Variants of an antibody Fv designed against Immunity protein 7

The target was Immunity protein 7 from Chryseobacterium: MFDYKGWLTLSYDPYEEDAIKLKEQISDLNEHIINLNNNAQFAKVINCNENYTLSLIGTLNHENGMINELKQLLNFIGKILPGTYGVIYYRDQDGLNYNSYIVLRLAKSKVEILSDYILSPCIPTIED

Starting Fv, with heavy (HC) and light (LC) chains each numbered sequentially: VH: QVQLQESGPGLVKPSETLSLTCTVSGFDMEFSFLHWVRQAPGKGLEWLGVIFFGTEPYYNTPFTSRLTISVDTSKNQFSLKLSSVTAADTAVYYCARSLSSAILHWGQGTLVTVSS VL: EIVLTQSPDFQSVTPKEKVTITCRASQSIGDELHWYQQKPDQSPKLLIKHASELESGIPSRFSGSGSGTDFTLTINSLEAEDAATYYCQQRHGSQWTFGQGTKLEIK

Modelled complex:
């Protein structure tokens, strides 16, 4: 089982936001996520009072290259929406770190890979 | 295929409100800039305003007191209301769509005549 | 407010000639200048975006150049169907504005 969940606060310029340019890039992002190989249901742009958030939630039987797709999406977002920041937690239960999340963090157009010490270990295992 | 089609009365009396609707298909209204542009007979293009769904409209400065643009995504429509019209408001009215500052998709236009 | 001034207002042209239309912005707009063609009784049609990017499906005889305040639309070998009015357009802040238009007629 492979699962991921996260959110990004979308922004064009973290210092002097350009509302028109932000909306242009949001439109481009929306077209991009509709055209992804898996259905657009794993990523959705949400508008709450002109605060735009990208929500990402999915669960797959196997990882199947999804980590690379998430990294590519975050890199794309970092390029067209440079003010964006946020996190995606993922866990690959078929991997060596089967009970821990890895965190992809986007900030300042950079994607960092971090260990999670807040939620992990995710589920206690009953041993006997 | 992207389509935009204007509809509404072709004749409006002075001092009344001009009201037009644009029916759209082939794209997501929530993430498009939706414009109204007009053209008086024999004259150039005049941008009236734009709306990006879920946000406040942006209006051409002279029209801010008379112009209202709104969206109804359930009907795939966006609308124009221009109050207190005069003969100077006689024009062909276009609805249009952009994803950026360039306006890519245009309706066919509808003539509105302001006359007693 | 940014004003776009086109030149000339009107030009009578012979087929196969090179035609040049200019657009001048009242202040710098980078490359954010777009060109439209409007034939009689038709809607405007986007030709060129961002000063020089030819829109898909537009014949290669059309080209655009310029940046800052001075922009040019060129029709390299005019055809009869190019008889139309041409507009430049920009967006600055929350305002979209058009030039006054340039009408081309065939001799």
């Amino acid at each position: 089982m492979f699962d991921y969940k996260g959110w990004l606060t979308l922004s064009y310029d973290p210092y002097e936001e350009d509302a028109i340019k932000l909306k242009e890039q949001i439109s481009d992002l929306n077209e991009h996520i509709i055209n992804l190989n898996n259905n657009a249901q794993f990523a959705k742009v949400i508008n709450c009072n002109e605060n735009y958030t990208l929500s990402l939630i999915g669960t797959l039987n196997h990882e199947n290259g999804m980590i690379n797709e998430l990294k590519q999406l975050l890199n794309f977002i970092g390029k067209i929406l440079p003010g964006t920041y946020g996190v995606i937690y993922y866990r690959d239960q078929d991997g060596l770190n089967y009970n821990s999340y890895i965190v992809l963090r986007l900030a300042k157009s950079k994607v960092e890979i971090l260990s999670d010490y807040i939620l992990s270990p995710c589920i206690p295992t009953i041993e006997d | 295929q992207v389509q935009l089609q204007e509809s509404g009365p072709g004749l409006v009396k002075p001092s009344e409100t001009l009201s037009l609707t644009c029916t759209v298909s082939g794209f997501d209204m929530e993430f498009s800039f939706l414009h109204w542009v007009r053209q008086a007979p024999g004259k150039g293009l005049e941008w009236l305003g734009v709306i990006f769904f879920g946000t406040e409209p942006y209006y051409n400065t002279p029209f801010t007191s008379r112009l209202t643009i709104s969206v109804d995504t359930s009907k795939n429509q966006f609308s124009l209301k221009l109050s207190s019209v005069t003969a100077a408001d006689t024009a062909v009215y276009y609805c249009a769509r952009s994803l950026s500052s360039a306006i890519l998709h245009w309706g066919q236009g509808t003539l509105v005549t302001v006359s007693s | 407010e940014i004003v776009l001034t086109q030149s000339p207002d009107f030009q009578s042209v012979t087929p196969k000639e090179k035609v040049t239309i200019t657009c001048r912005a009242s202040q710098s707009i980078g490359d954010e200048l777009h060109w439209y063609q409007q034939k009689p009784d038709q809607s405007p049609k986007l030709l060129i975006k961002h000063a020089s990017e030819l829109e898909s499906g537009i014949p290669s005889r059309f080209s655009g150049s310029g940046s800052g305040t001075d922009f040019t639309l060129t029709i390299n070998s005019l055809e009869a169907e190019d008889a139309a009015t041409y507009y430049c357009q920009q967006r600055h802040g929350s305002q979209w504005t058009f030039g006054q238009g340039t009408k081309l007629e065939i001799k």

All structures and binding changes described here were predicted by computation, and none was observed experimentally.

In the first round, the HC F31->T variant was predicted to be a far weaker binder than the starting design. HC F31, in CDR-H1, had rested against target I26, N30 and V45, with a backbone hydrogen bond to target S27. With threonine, the complex could not be modelled reliably. A short, partly polar side chain probably could not fill the space that the ring had occupied between a helix and a strand of the target.

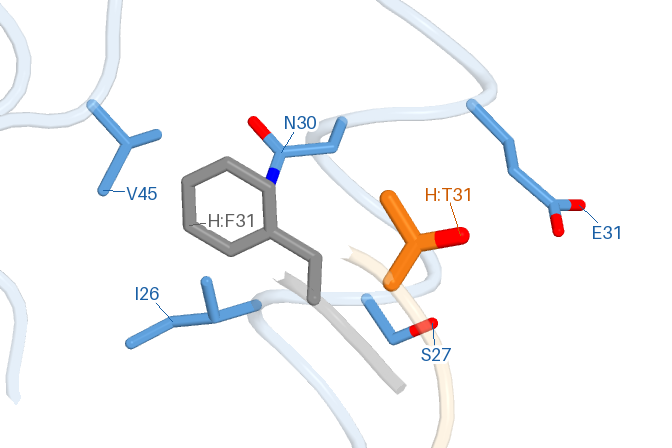
HC F31->T is shown with target I26, S27, N30, E31 and V45, with the old side chain in gray, the new one in orange and target residues in blue. In every panel, a dashed line is a polar contact in that particular model; some don't hold up in repeat predictions, and the text doesn't count them.

The HC F52->V variant lost much of the starting design's predicted affinity. In CDR-H2, HC F52 had lain against target K23 and Y52, whereas the valine variant gave no dependable binding geometry. Valine kept the position hydrophobic, but may have been too short to reach the aliphatic stem of the target lysine.

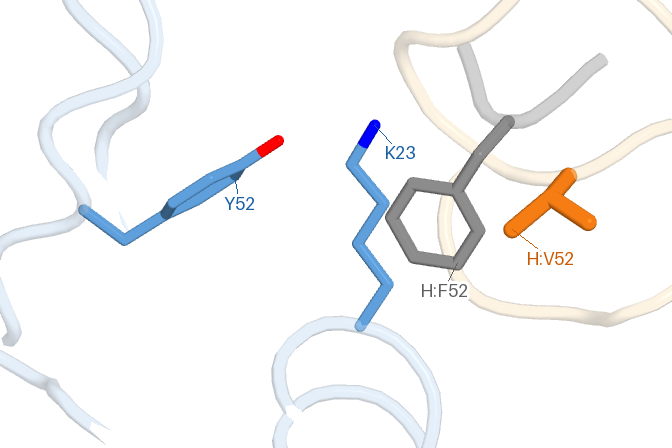
HC F52->V is shown with target K23 and Y52.

With HC F31->K, modelled association deteriorated sharply relative to the starting design. The placement of the Fv was too uncertain to assign contacts to the lysine. Although long, lysine has no flat face, and its charge would presumably have been costly to bury beside target I26 and V45.

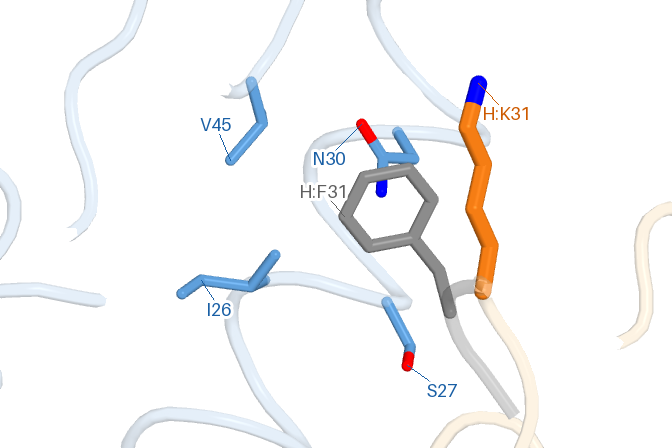
HC F31->K is shown with target I26, S27, N30 and V45.

When introduced into the starting design, HC F31->Q severely impaired predicted binding. Again, no trustworthy model of the complex emerged. Glutamine is neutral and could in principle hydrogen-bond to target N30, so the result suggested that an uncharged polar group was also a poor substitute for the ring's packing.

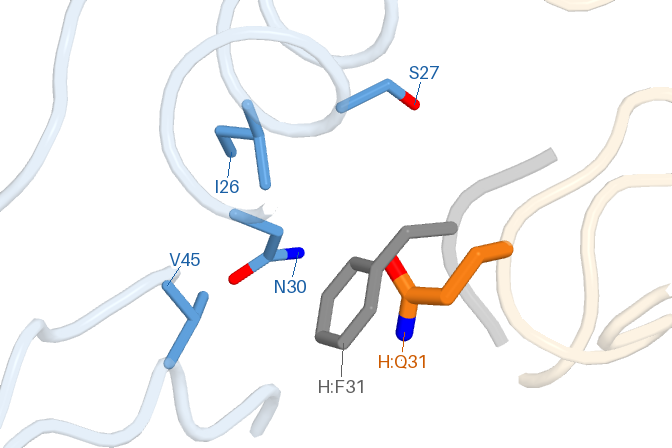
HC F31->Q is shown with target I26, S27, N30 and V45.

Should the binder carry LC R91->Y, the prediction was that its affinity would fall far below that of the starting design. LC R91, in CDR-L3, had formed a salt bridge with target E24 while leaning on target I20. Tyrosine could offer nonpolar surface but no positive charge, making loss of the ion pair a likely cause, although the variant yielded no reliable structure to confirm this.

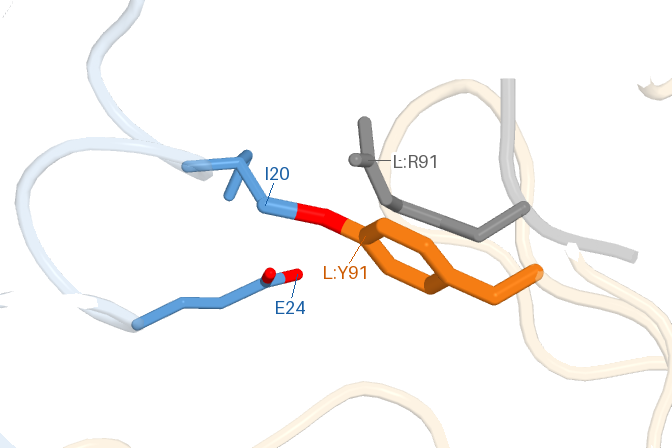
LC R91->Y is shown with target I20 and E24.

Upon HC S101->G, the complex was predicted to form more readily than with the starting design, and this variant became the current lead. Serine and glycine at this CDR-H3 position both made a backbone hydrogen bond to target E24, so that bond did not need the side chain. Elsewhere, HC F31 gained contact with target Y52. The greater backbone freedom of glycine may have let the Fv settle more comfortably against the target.

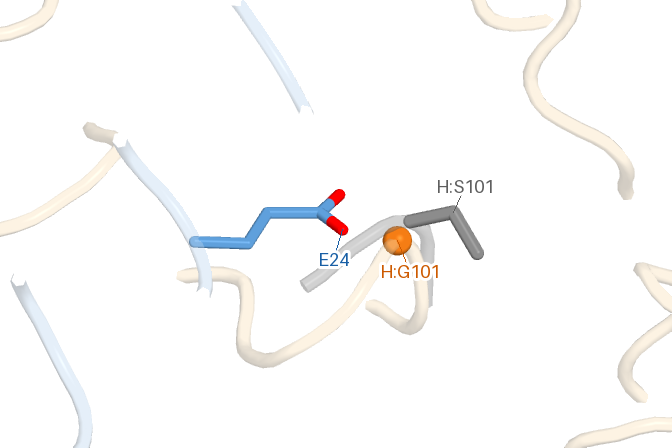
HC S101->G is shown with target E24.

In the next round, the HC D28->Y variant was computed to be a weaker binder than the current lead and was set aside. The CDR-H1 aspartate had hydrogen-bonded to target N30, whereas tyrosine lay against target I34, a turn further along the helix. The added hydrophobic contact apparently did not repay the loss of the polar one.

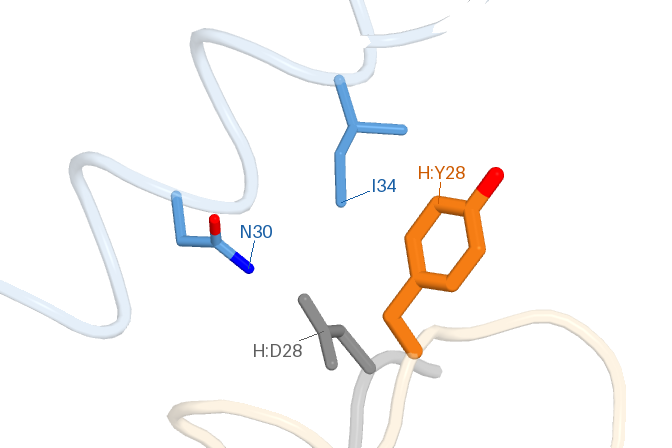
HC D28->Y is shown with target N30 and I34.

The HC Y58->R variant lost predicted affinity, leaving the current lead unchanged. In that lead, the CDR-H2 tyrosine only grazed target I20 and K23, and arginine made no lasting contact at all. Such light contacts explained little, although a positive charge near target K23 may have been unfavorable.

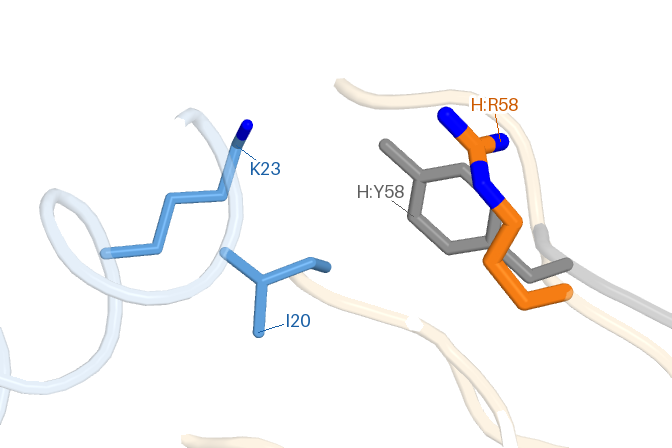
HC Y58->R is shown with target I20 and K23.

With HC G54->L, modelled association seemed to deteriorate relative to the current lead, and the swap was dropped. The CDR-H2 glycine had just brushed target N47. Leucine found no stable partner, and neighboring HC T55 lost its packing against target K23. The bulkier residue may have disturbed a loop shape that glycine allowed.

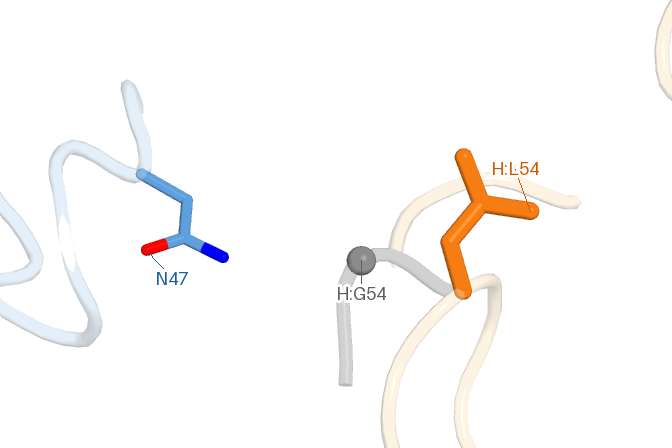
HC G54->L is shown with target N47.

When introduced into the current lead, HC F52->I greatly improved predicted binding, and it was carried forward with HC G101. Isoleucine kept the contact with target K23 and exchanged target Y52 for target I20. Around it, HC F53 gained packing against target K23 and I26, and HC F33 against target S27. Meanwhile, HC F31 lost its packing with target I26, as did HC T55 with target K23 and E50. Given the earlier valine result, the inference was a narrow size preference: isoleucine seemed compact enough to let the neighboring rings approach the helix, yet long enough to reach it itself.

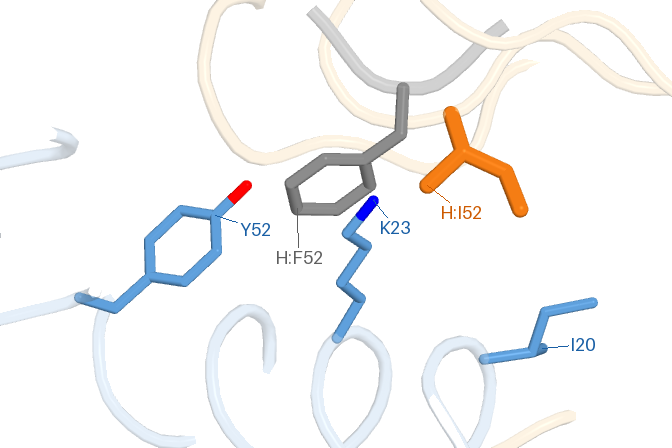
HC F52->I is shown with target I20, K23 and Y52.

Were this new lead to carry HC F31->V, its affinity was expected to fall steeply, so the swap was not kept. Valine preserved the backbone hydrogen bond to target S27 and the packing against target N30 and V45, but did not reach target Y52. The Fv shifted on the target, losing the hydrogen bond from HC D28 to target N30, the contact of HC I52 with target I20, and the salt bridge from LC E32 to target K21. Together with the threonine, lysine and glutamine results, this suggested that the site needed the size and shape of the ring as well as its hydrophobicity.

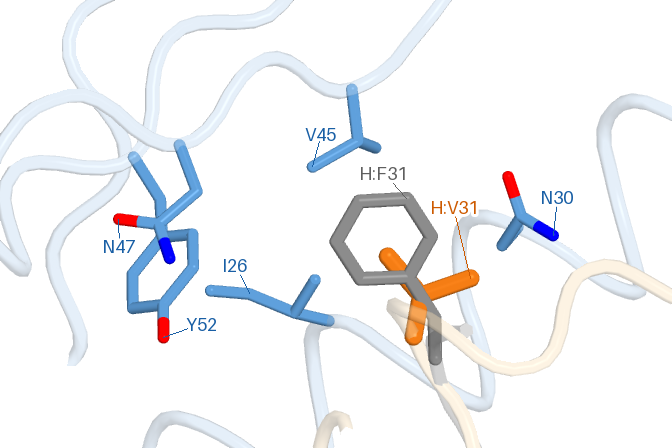
HC F31->V is shown with target I26, N30, V45, N47 and Y52.

Upon HC S100->H, the complex was predicted to form about as readily as before, and the current lead was retained. The CDR-H3 serine had made two kinds of hydrogen bond to target D28, backbone and side-chain. Histidine packed against target E24 and D28, hydrogen-bonded to target Q25 and D28, and made a backbone hydrogen bond to target E24. However, HC F33 lost its packing with target S27, and both HC I52 and HC Y58 lost theirs with target I20. The local gains and the losses elsewhere plausibly cancelled.

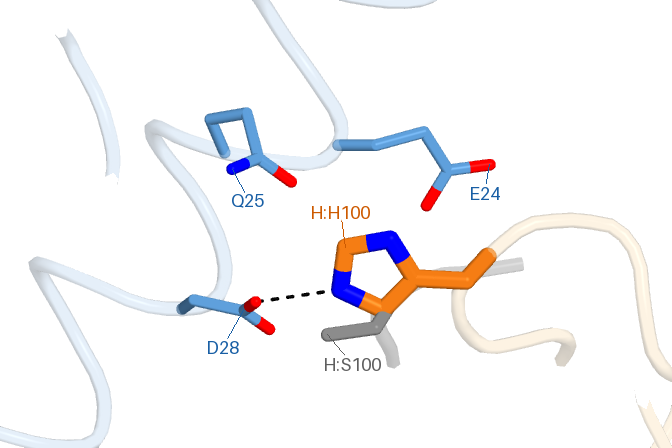
HC S100->H is shown with target E24, Q25 and D28.

The HC S98->L variant was predicted to be a stronger binder than the current lead and replaced it. Serine at this CDR-H3 position had made no persistent target contact, whereas leucine reached target E24. In addition, HC D28 came against target I34, LC W96 came against target I20, and LC R91 gained a salt bridge with target D18. HC S100 gave up a hydrogen bond to target D28, and LC R91 stopped packing against target E24 while keeping that salt bridge. Leucine probably filled unused space beside the glutamate's methylene groups, leaving its carboxylate free to pair.

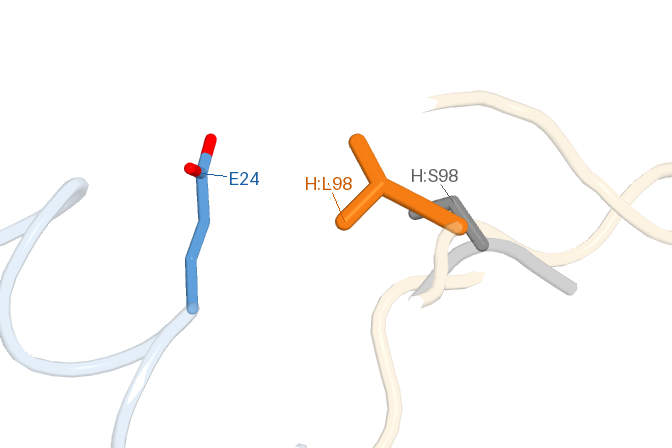
HC S98->L is shown with target E24.

The HC F53->Q variant suffered a large loss of computed affinity against the current lead and was not retained. The CDR-H2 ring had nestled among target K23, I26 and Y52, but glutamine held no consistent contact. New interactions appeared between HC E30 and target K44, HC F31 and target I26, and HC T55 and target K23. Against these, HC D28 lost its hydrogen bond to target N30, HC I52 its packing with target I20, and HC E56 its salt bridge with target K23. The ring thus appeared both to cover a nonpolar patch and to keep other residues in place.

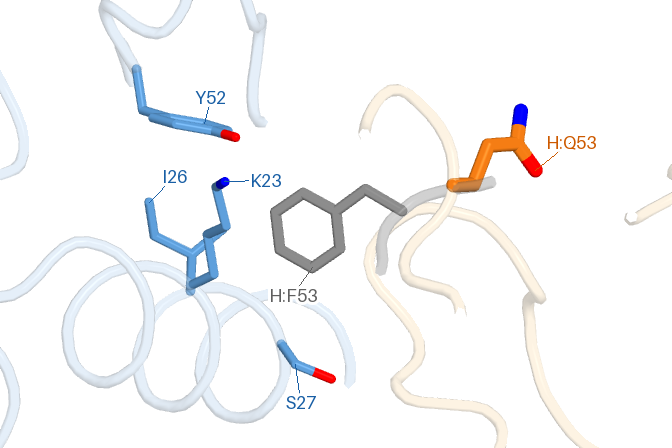
HC F53->Q is shown with target K23, I26, S27 and Y52.

The best design overall carried HC F52->I + HC S98->L + HC S101->G. It was predicted to bind far more strongly than the starting design, and its interface was modelled with confidence.

Final Fv sequence: VH: QVQLQESGPGLVKPSETLSLTCTVSGFDMEFSFLHWVRQAPGKGLEWLGVIIFGTEPYYNTPFTSRLTISVDTSKNQFSLKLSSVTAADTAVYYCARLLSGAILHWGQGTLVTVSS VL: EIVLTQSPDFQSVTPKEKVTITCRASQSIGDELHWYQQKPDQSPKLLIKHASELESGIPSRFSGSGSGTDFTLTINSLEAEDAATYYCQQRHGSQWTFGQGTKLEIK

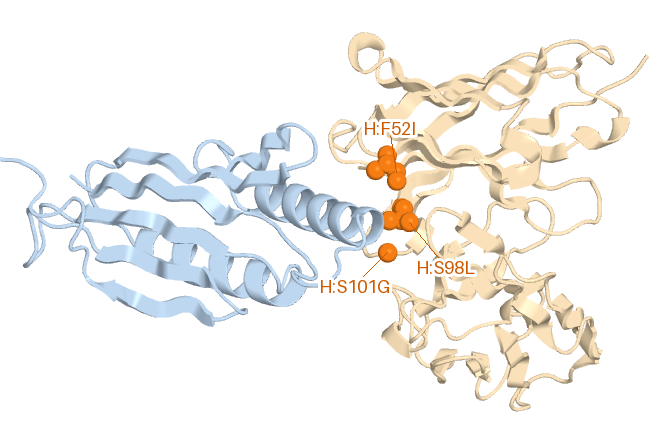
The whole final complex is shown with the target in pale blue, the binder in pale orange and the side chains that differ from the start as orange spheres.

Overall, the predictions favored a binder that laid well-fitted hydrophobic side chains along the helical stretch from target I20 to I34 and onto nearby target V45 and Y52. Phenylalanine was preferred at HC 31 and HC 53, isoleucine at HC 52, leucine at HC 98 and glycine at HC 101. HC F33, HC L99 and LC W96 added packing but were never varied. Charge pairing complemented this core, notably LC R91 with target D18 and E24, alongside untested salt bridges from LC E32, HC E56 and HC R97 to target K21, K23 and E31, respectively.

The predictions also favored keeping HC D28, HC G54 and HC Y58, while histidine offered no net advantage at HC 100. They disfavored small, polar or charged replacements at HC 31, valine at HC 52, glutamine at HC 53, and exchanging the charge of LC R91 for tyrosine.